The target is a DUF4402 domain-containing protein from a Planctomycetaceae bacterium: MTRLLHNIAGIAAALALLSTGTSALGQTGGDQQYVLRVPSSMSIEALRDDQLRNHPGTTGNITFTDSVWYAQTASNTGSTVRLTVQQPFQHETVSSSMRDVRLRTPRMFVTPGSGWKFDKFTDQTDYVGGDLSAEVQVSSRRAGRAIIFLEVTFLTGDPATLQGGDYTATVIGTISAN

The starting design, and first parent, is a 65-residue minibinder: MKEPKAPIPKSDKDFQLLWKVVDMVKKTGNEELIAQFKEMLEEMKKSVKKNPKYEGFFKAIIRVN

The site spans several target strands and their loops, where V68, Y70, F109, I147 and F149 form a largely hydrophobic surface flanked by R107 and R145. The binder covers it with two helices and runs a short N-terminal strand beside target residues 106 to 110. All structures and binding effects described here are computed rather than measured.

The first trial, E43->W, replaces a glutamate in helix 2 that rests against target T111. The result is probably a worse binder. The tryptophan keeps that contact and reaches target R145, so the contacts do not explain the decline, though removing a negative charge near an arginine may contribute.

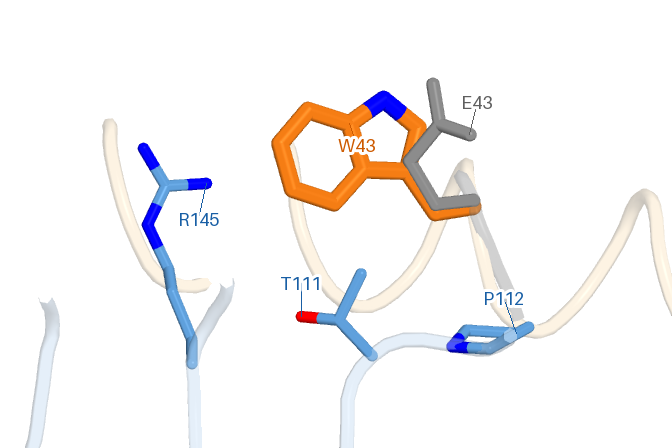
E43->W beside target T111, P112 and R145, with the old side chain gray, the new one orange and target residues blue. In every panel, a dashed line is a polar contact in that particular model; a bond that most other predictions lack is treated as absent in the text.

P4->Y alters a proline in the N-terminal loop that nestles among target P106, F118 and F121. Following this mutation, the binder is predicted to bind less tightly. Tyrosine retains only F118, and binder K2 and K5 lose their backbone hydrogen bonds to the target. The compact proline ring probably fits where a long aromatic side chain displaces the segment.

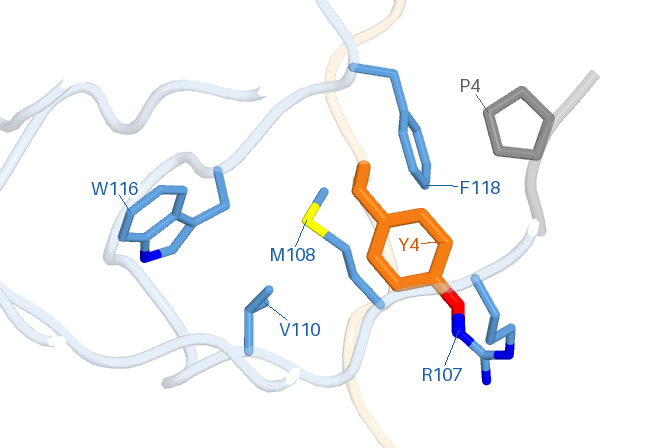
P4->Y near target M108, W116 and F118, with the old binder laid onto the new pose.

A6->G/I8->Y/V25->L changes three marginal contacts: binder A6 and I8 graze target M108, and V25 in helix 1 grazes target L47. There is reason to expect weaker binding. The larger side chains reach target P112 and L47, but binder P7 loses target M108 and binder V21 loses target V68. Glycine may also loosen the strand.

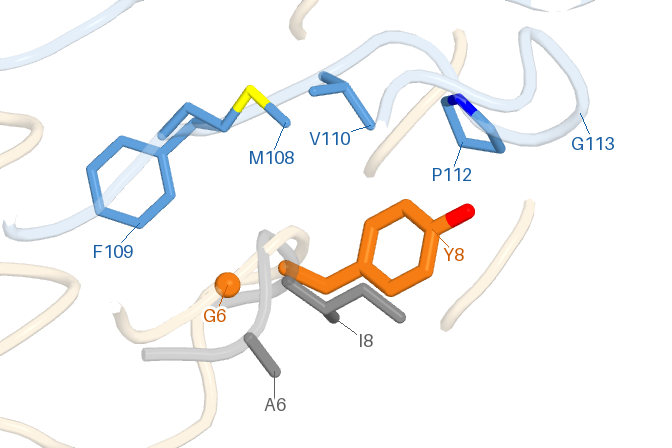
I8->Y and A6->G alongside target M108, F109, V110 and P112.

L17->F/E39->D/S47->R involves a helix 1 leucine lying on target F109 and F149, a helix 2 glutamate paired with target R145, and a serine against target P112. This variant loses a great deal of predicted affinity. No reliable bound structure emerges, so crowding by the larger residues and the shorter reach of aspartate remain conjectures.

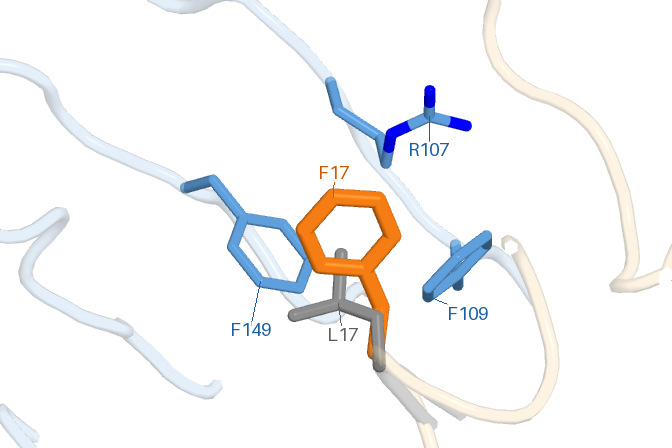
L17->F with target R107, F109 and F149.

In E3->Q/L18->V/E39->R, the original residues respectively brush target F121, lie against target F109 and form the salt bridge to target R145. The combination makes modelled binding weaker. Valine still meets F109, but binder R39 puts a positive charge beside target R145. Repulsion is a plausible cost, even though binder E43 takes over the salt bridge.

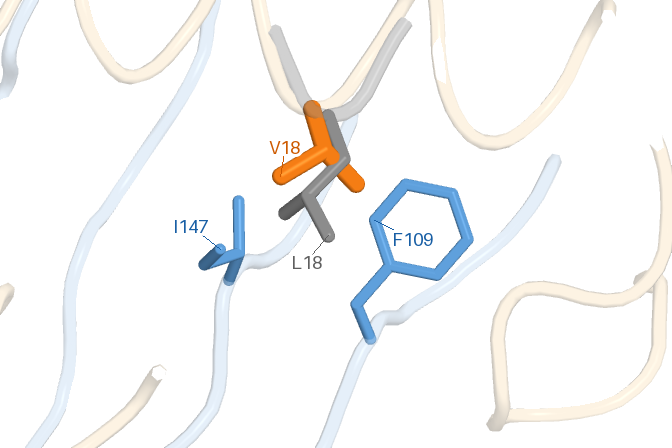
L18->V with target F109 and I147.

L33->F enlarges a helix 2 leucine that touches target E45 and Y70. Carrying it, the design is probably a weaker binder than the parent. The ring exchanges target E45 for L47, while binder Q36 loses both its hydrogen bond and its packing with target Y70, suggesting that the added bulk disturbs the fit around this tyrosine.

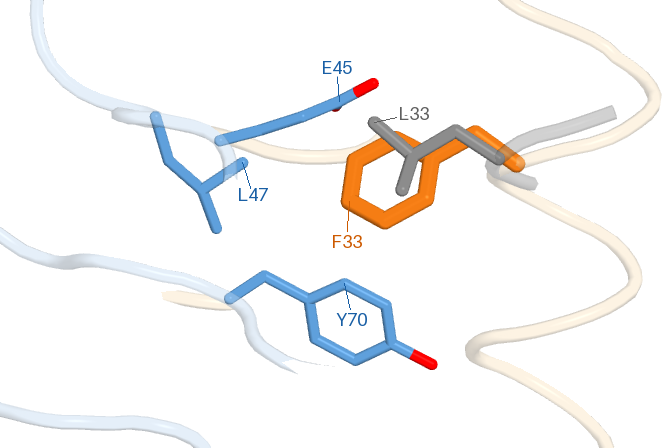
L33->F among target E45, L47 and Y70.

E31->R/Q36->L/F37->M also lies in helix 2, where E31 has no lasting target contact, Q36 hydrogen-bonds to target Y70, and F37 rests on target I147. This is probably a worse binder. Methionine touches both target residues, while leucine moves against target R145. Its nonpolar side chain cannot supply the hydrogen bond, which may be part of the cost.

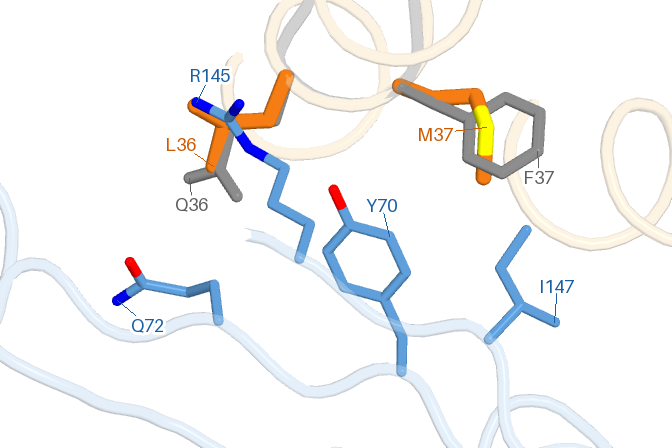
Q36->L and F37->M with target Y70, Q72, R145 and I147.

K20->E/Q36->S/I62->K changes the same glutamine on target Y70, along with residues in helices 1 and 3 that lack a steady target partner. Following these mutations, the binder is expected to bind far more tightly, and it becomes the parent. Binder E20 forms a salt bridge with target R48, S36 hydrogen-bonds to target Y70, Q72 and R145, and K62 stays out of the interface. The small serine may let helix 2 settle closer while the new charge pair secures helix 1, although their contributions cannot be separated. The gain comes despite lost backbone hydrogen bonds at binder K2 and K5.

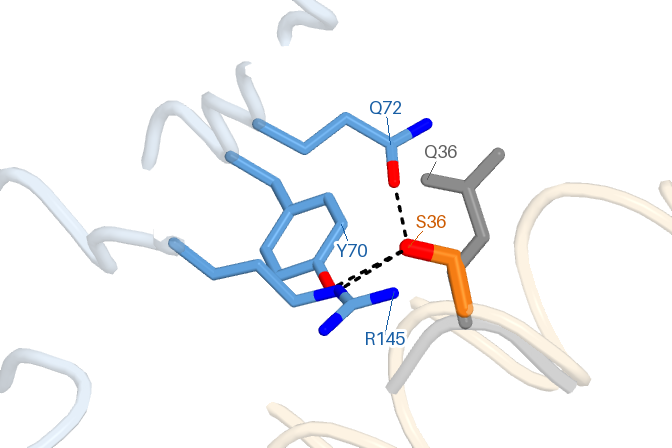
Q36->S with target Y70, Q72 and R145.

M24->P/S36->Q/E39->D replaces a helix 1 methionine spanning target L47, R48 and V68, reverts the hydrogen-bonding serine, and shortens the glutamate paired with target R145. There is reason to expect much weaker binding than in the new parent. Proline retains only L47, the salt bridge disappears, and binder F37 and M40 lose target Y70. Proline probably distorts the helix, and glutamine may hold its neighbours away from the target.

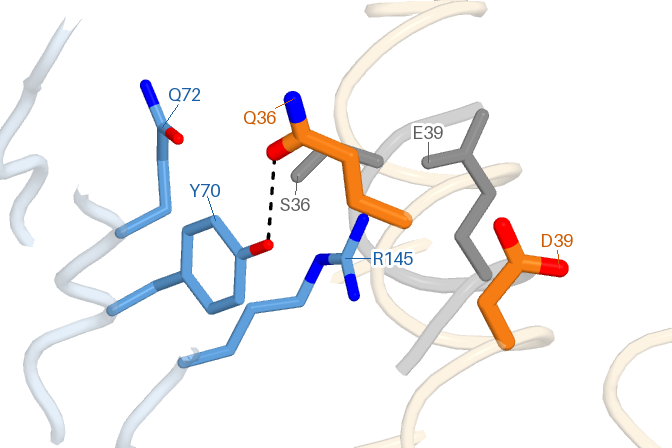
S36->Q and E39->D with target Y70, Q72 and R145.

M44->N alters a helix 2 methionine that only skims target F109, V110 and P112. The variant is predicted to lose affinity. Asparagine hydrogen-bonds to the backbone of target V110 and touches P112, but binder M40 loses target Y70. One hydrogen bond may not repay stripping water from an amide in these nonpolar surroundings.

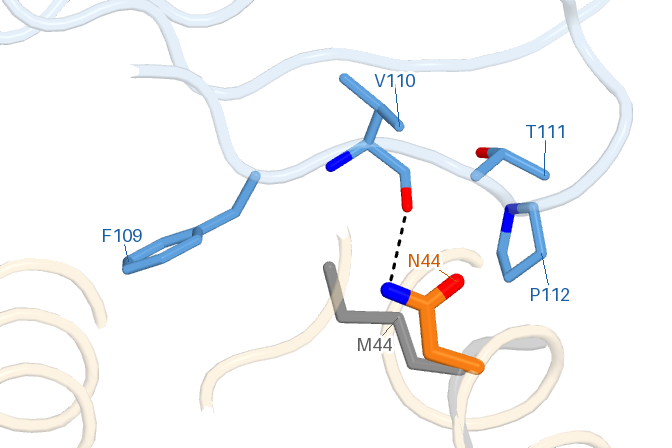
M44->N beside target F109, V110, T111 and P112.

P7->V/L33->R/E43->L changes a strand proline loosely adjoining target M108 to V110, the leucine on target Y70 and the glutamate on target T111. Together they make computed binding weaker. Valine pairs its backbone with target M108 and V110, arginine forms a salt bridge with target E45, and leucine keeps T111. However, binder D14 loses its salt bridge to target R107 and binder F37 its backbone hydrogen bond to target Y70, which may outweigh those gains.

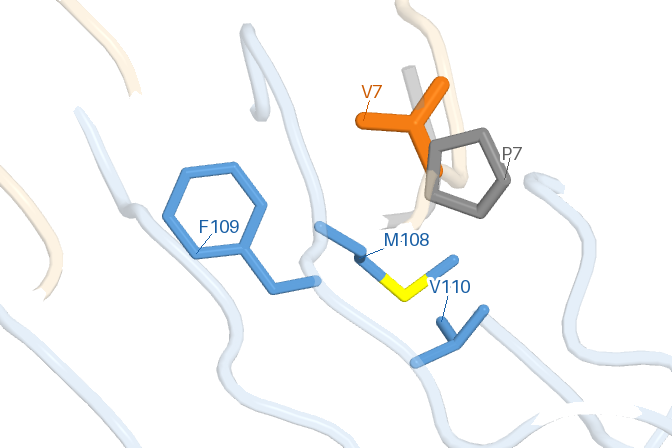
P7->V alongside target M108, F109 and V110.

In K2->V/I8->L/M40->L, the lysine has no steady partner, the isoleucine meets target P112, and the helix 2 methionine reaches target Y70, V110, R145, A146 and I147. Carrying these mutations, the binder is probably weaker than the parent. Binder L8 loosens its contact, L40 picks up target T111 but gives up Y70 and A146, and binder E20 loses its salt bridge. Branched leucine may follow this surface less well than flexible methionine.

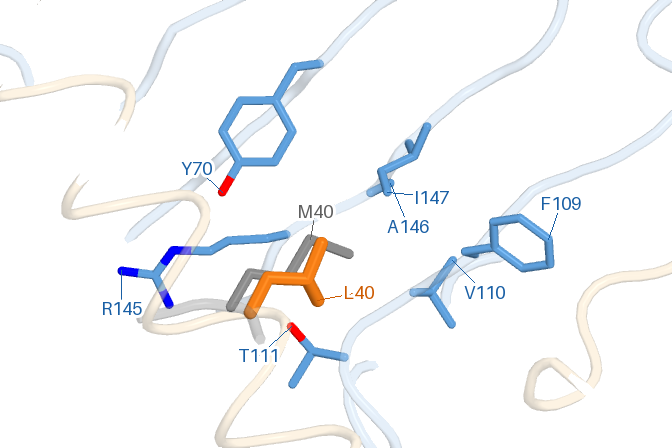
M40->L among target Y70, V110, T111, R145, A146 and I147.

K2->S/K27->L/F37->M changes that free lysine, a helix 1 lysine paired with target D49, and the phenylalanine on target Y70 and I147. The result is probably a worse binder. Methionine preserves the phenylalanine's contacts, but the salt bridges to target D49 and R48 both vanish, making lost charge pairing the likelier explanation.

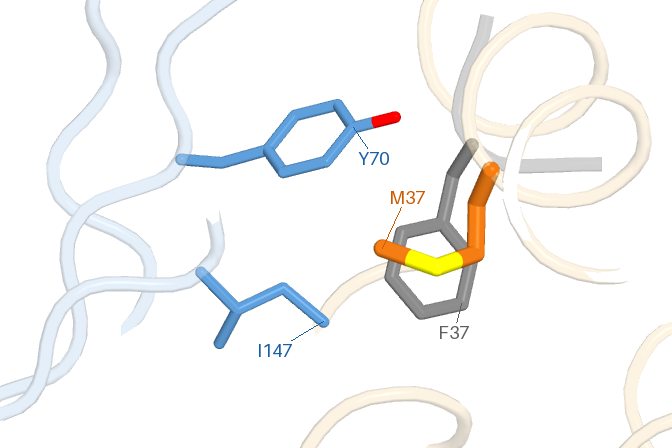
F37->M with target Y70 and I147.

P9->Y/D14->M/M40->W replaces two residues on target F109, of which D14 also pairs with target R107, and the methionine between target Y70 and V110. Following these mutations, the binder is predicted to bind far less tightly. The F109 contacts persist and tryptophan adds a hydrogen bond to target T111, yet the salt bridges to target R107 and R48 are lost, as is the contact of binder V21 with target V68. The bulky indole may wedge other parts of the interface apart.

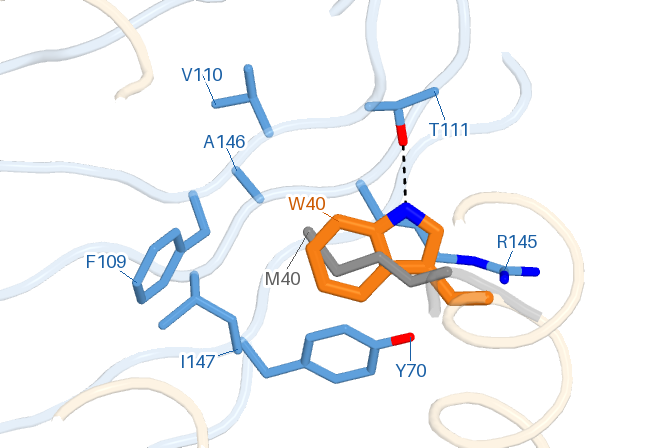
M40->W among target Y70, F109, V110, T111, R145 and I147.

P7->S alters only the strand proline in light contact with target M108, F109 and V110. There is reason to expect stronger binding, and the mutation is carried forward. Serine makes backbone hydrogen bonds with target M108 and V110 and another hydrogen bond to target R107, while binder K5 regains its backbone pairing with target P106. Proline lacks an amide hydrogen, so replacing it probably lets the strands pair more fully. Valine paired here too, but it lacks a hydroxyl and came with two other mutations.

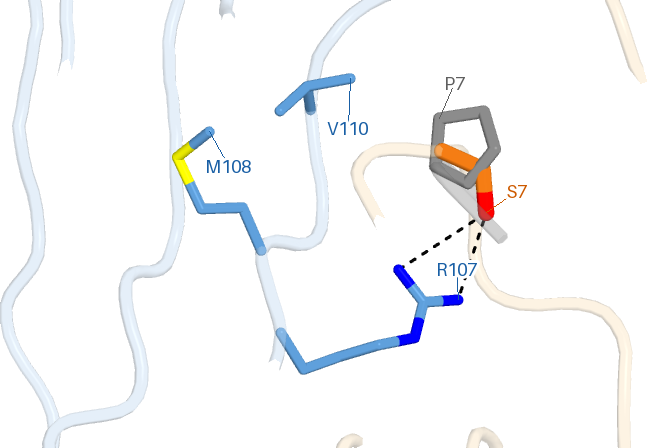
P7->S alongside target R107, M108 and V110.

E31->P/S36->D/G56->N changes two helical residues without steady target contacts and the serine bonded to target Y70, Q72 and R145. The variant loses predicted affinity. Aspartate keeps target Y70 and forms a salt bridge with R145 but gives up Q72, and binder M44 loses target F109 and V110. The carboxylate may fit less well than a hydroxyl, though the other mutations could also strain their helices.

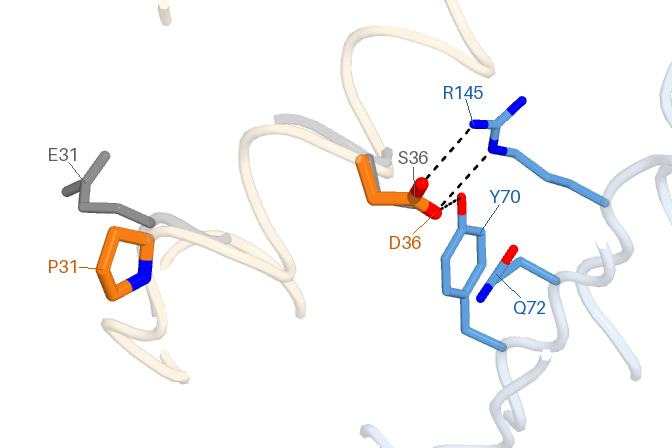
S36->D and E31->P with target Y70, Q72 and R145.

The best design carries P7->S/K20->E/Q36->S/I62->K and is predicted to bind far more strongly than the start: MKEPKASIPKSDKDFQLLWEVVDMVKKTGNEELIASFKEMLEEMKKSVKKNPKYEGFFKAIKRVN

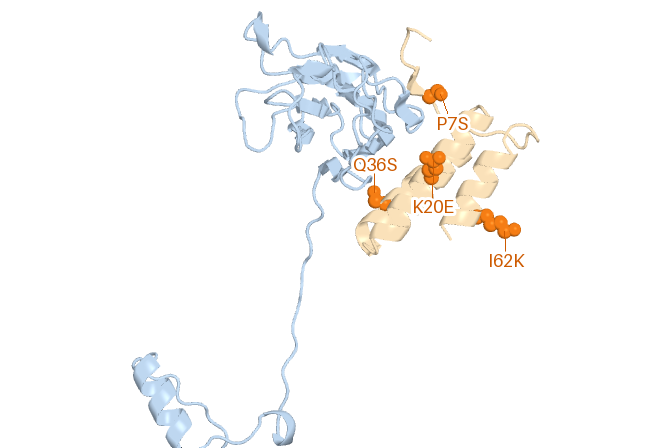
The final complex, with the target pale blue, the binder pale orange and side chains that differ from the start as orange spheres.

The predictions favor a binder with a hydrophobic centre: L17, L18, V21 and M24 in helix 1 and L33, F37, M40 and M44 in helix 2 cover the target surface around V68, Y70, F109 and I147. Around it they favor complementary charges, with binder D14, E20, K27 and E39 facing target R107, R48, D49 and R145 respectively. Binder position 36 appears to suit a small hydrogen-bonding side chain, position 7 a serine that can pair with the target strand, and position 4 a compact proline.

They disfavor large aromatic replacements at binder positions 4, 33 and 43 and asparagine at 44. Combined mutations also argue, less directly, against proline at 24, leucine or tryptophan at 40, and removing, shortening or reversing the paired charges. Added contacts alone are a poor guide on this target, since many variants that gain them lose others and are predicted to bind less well.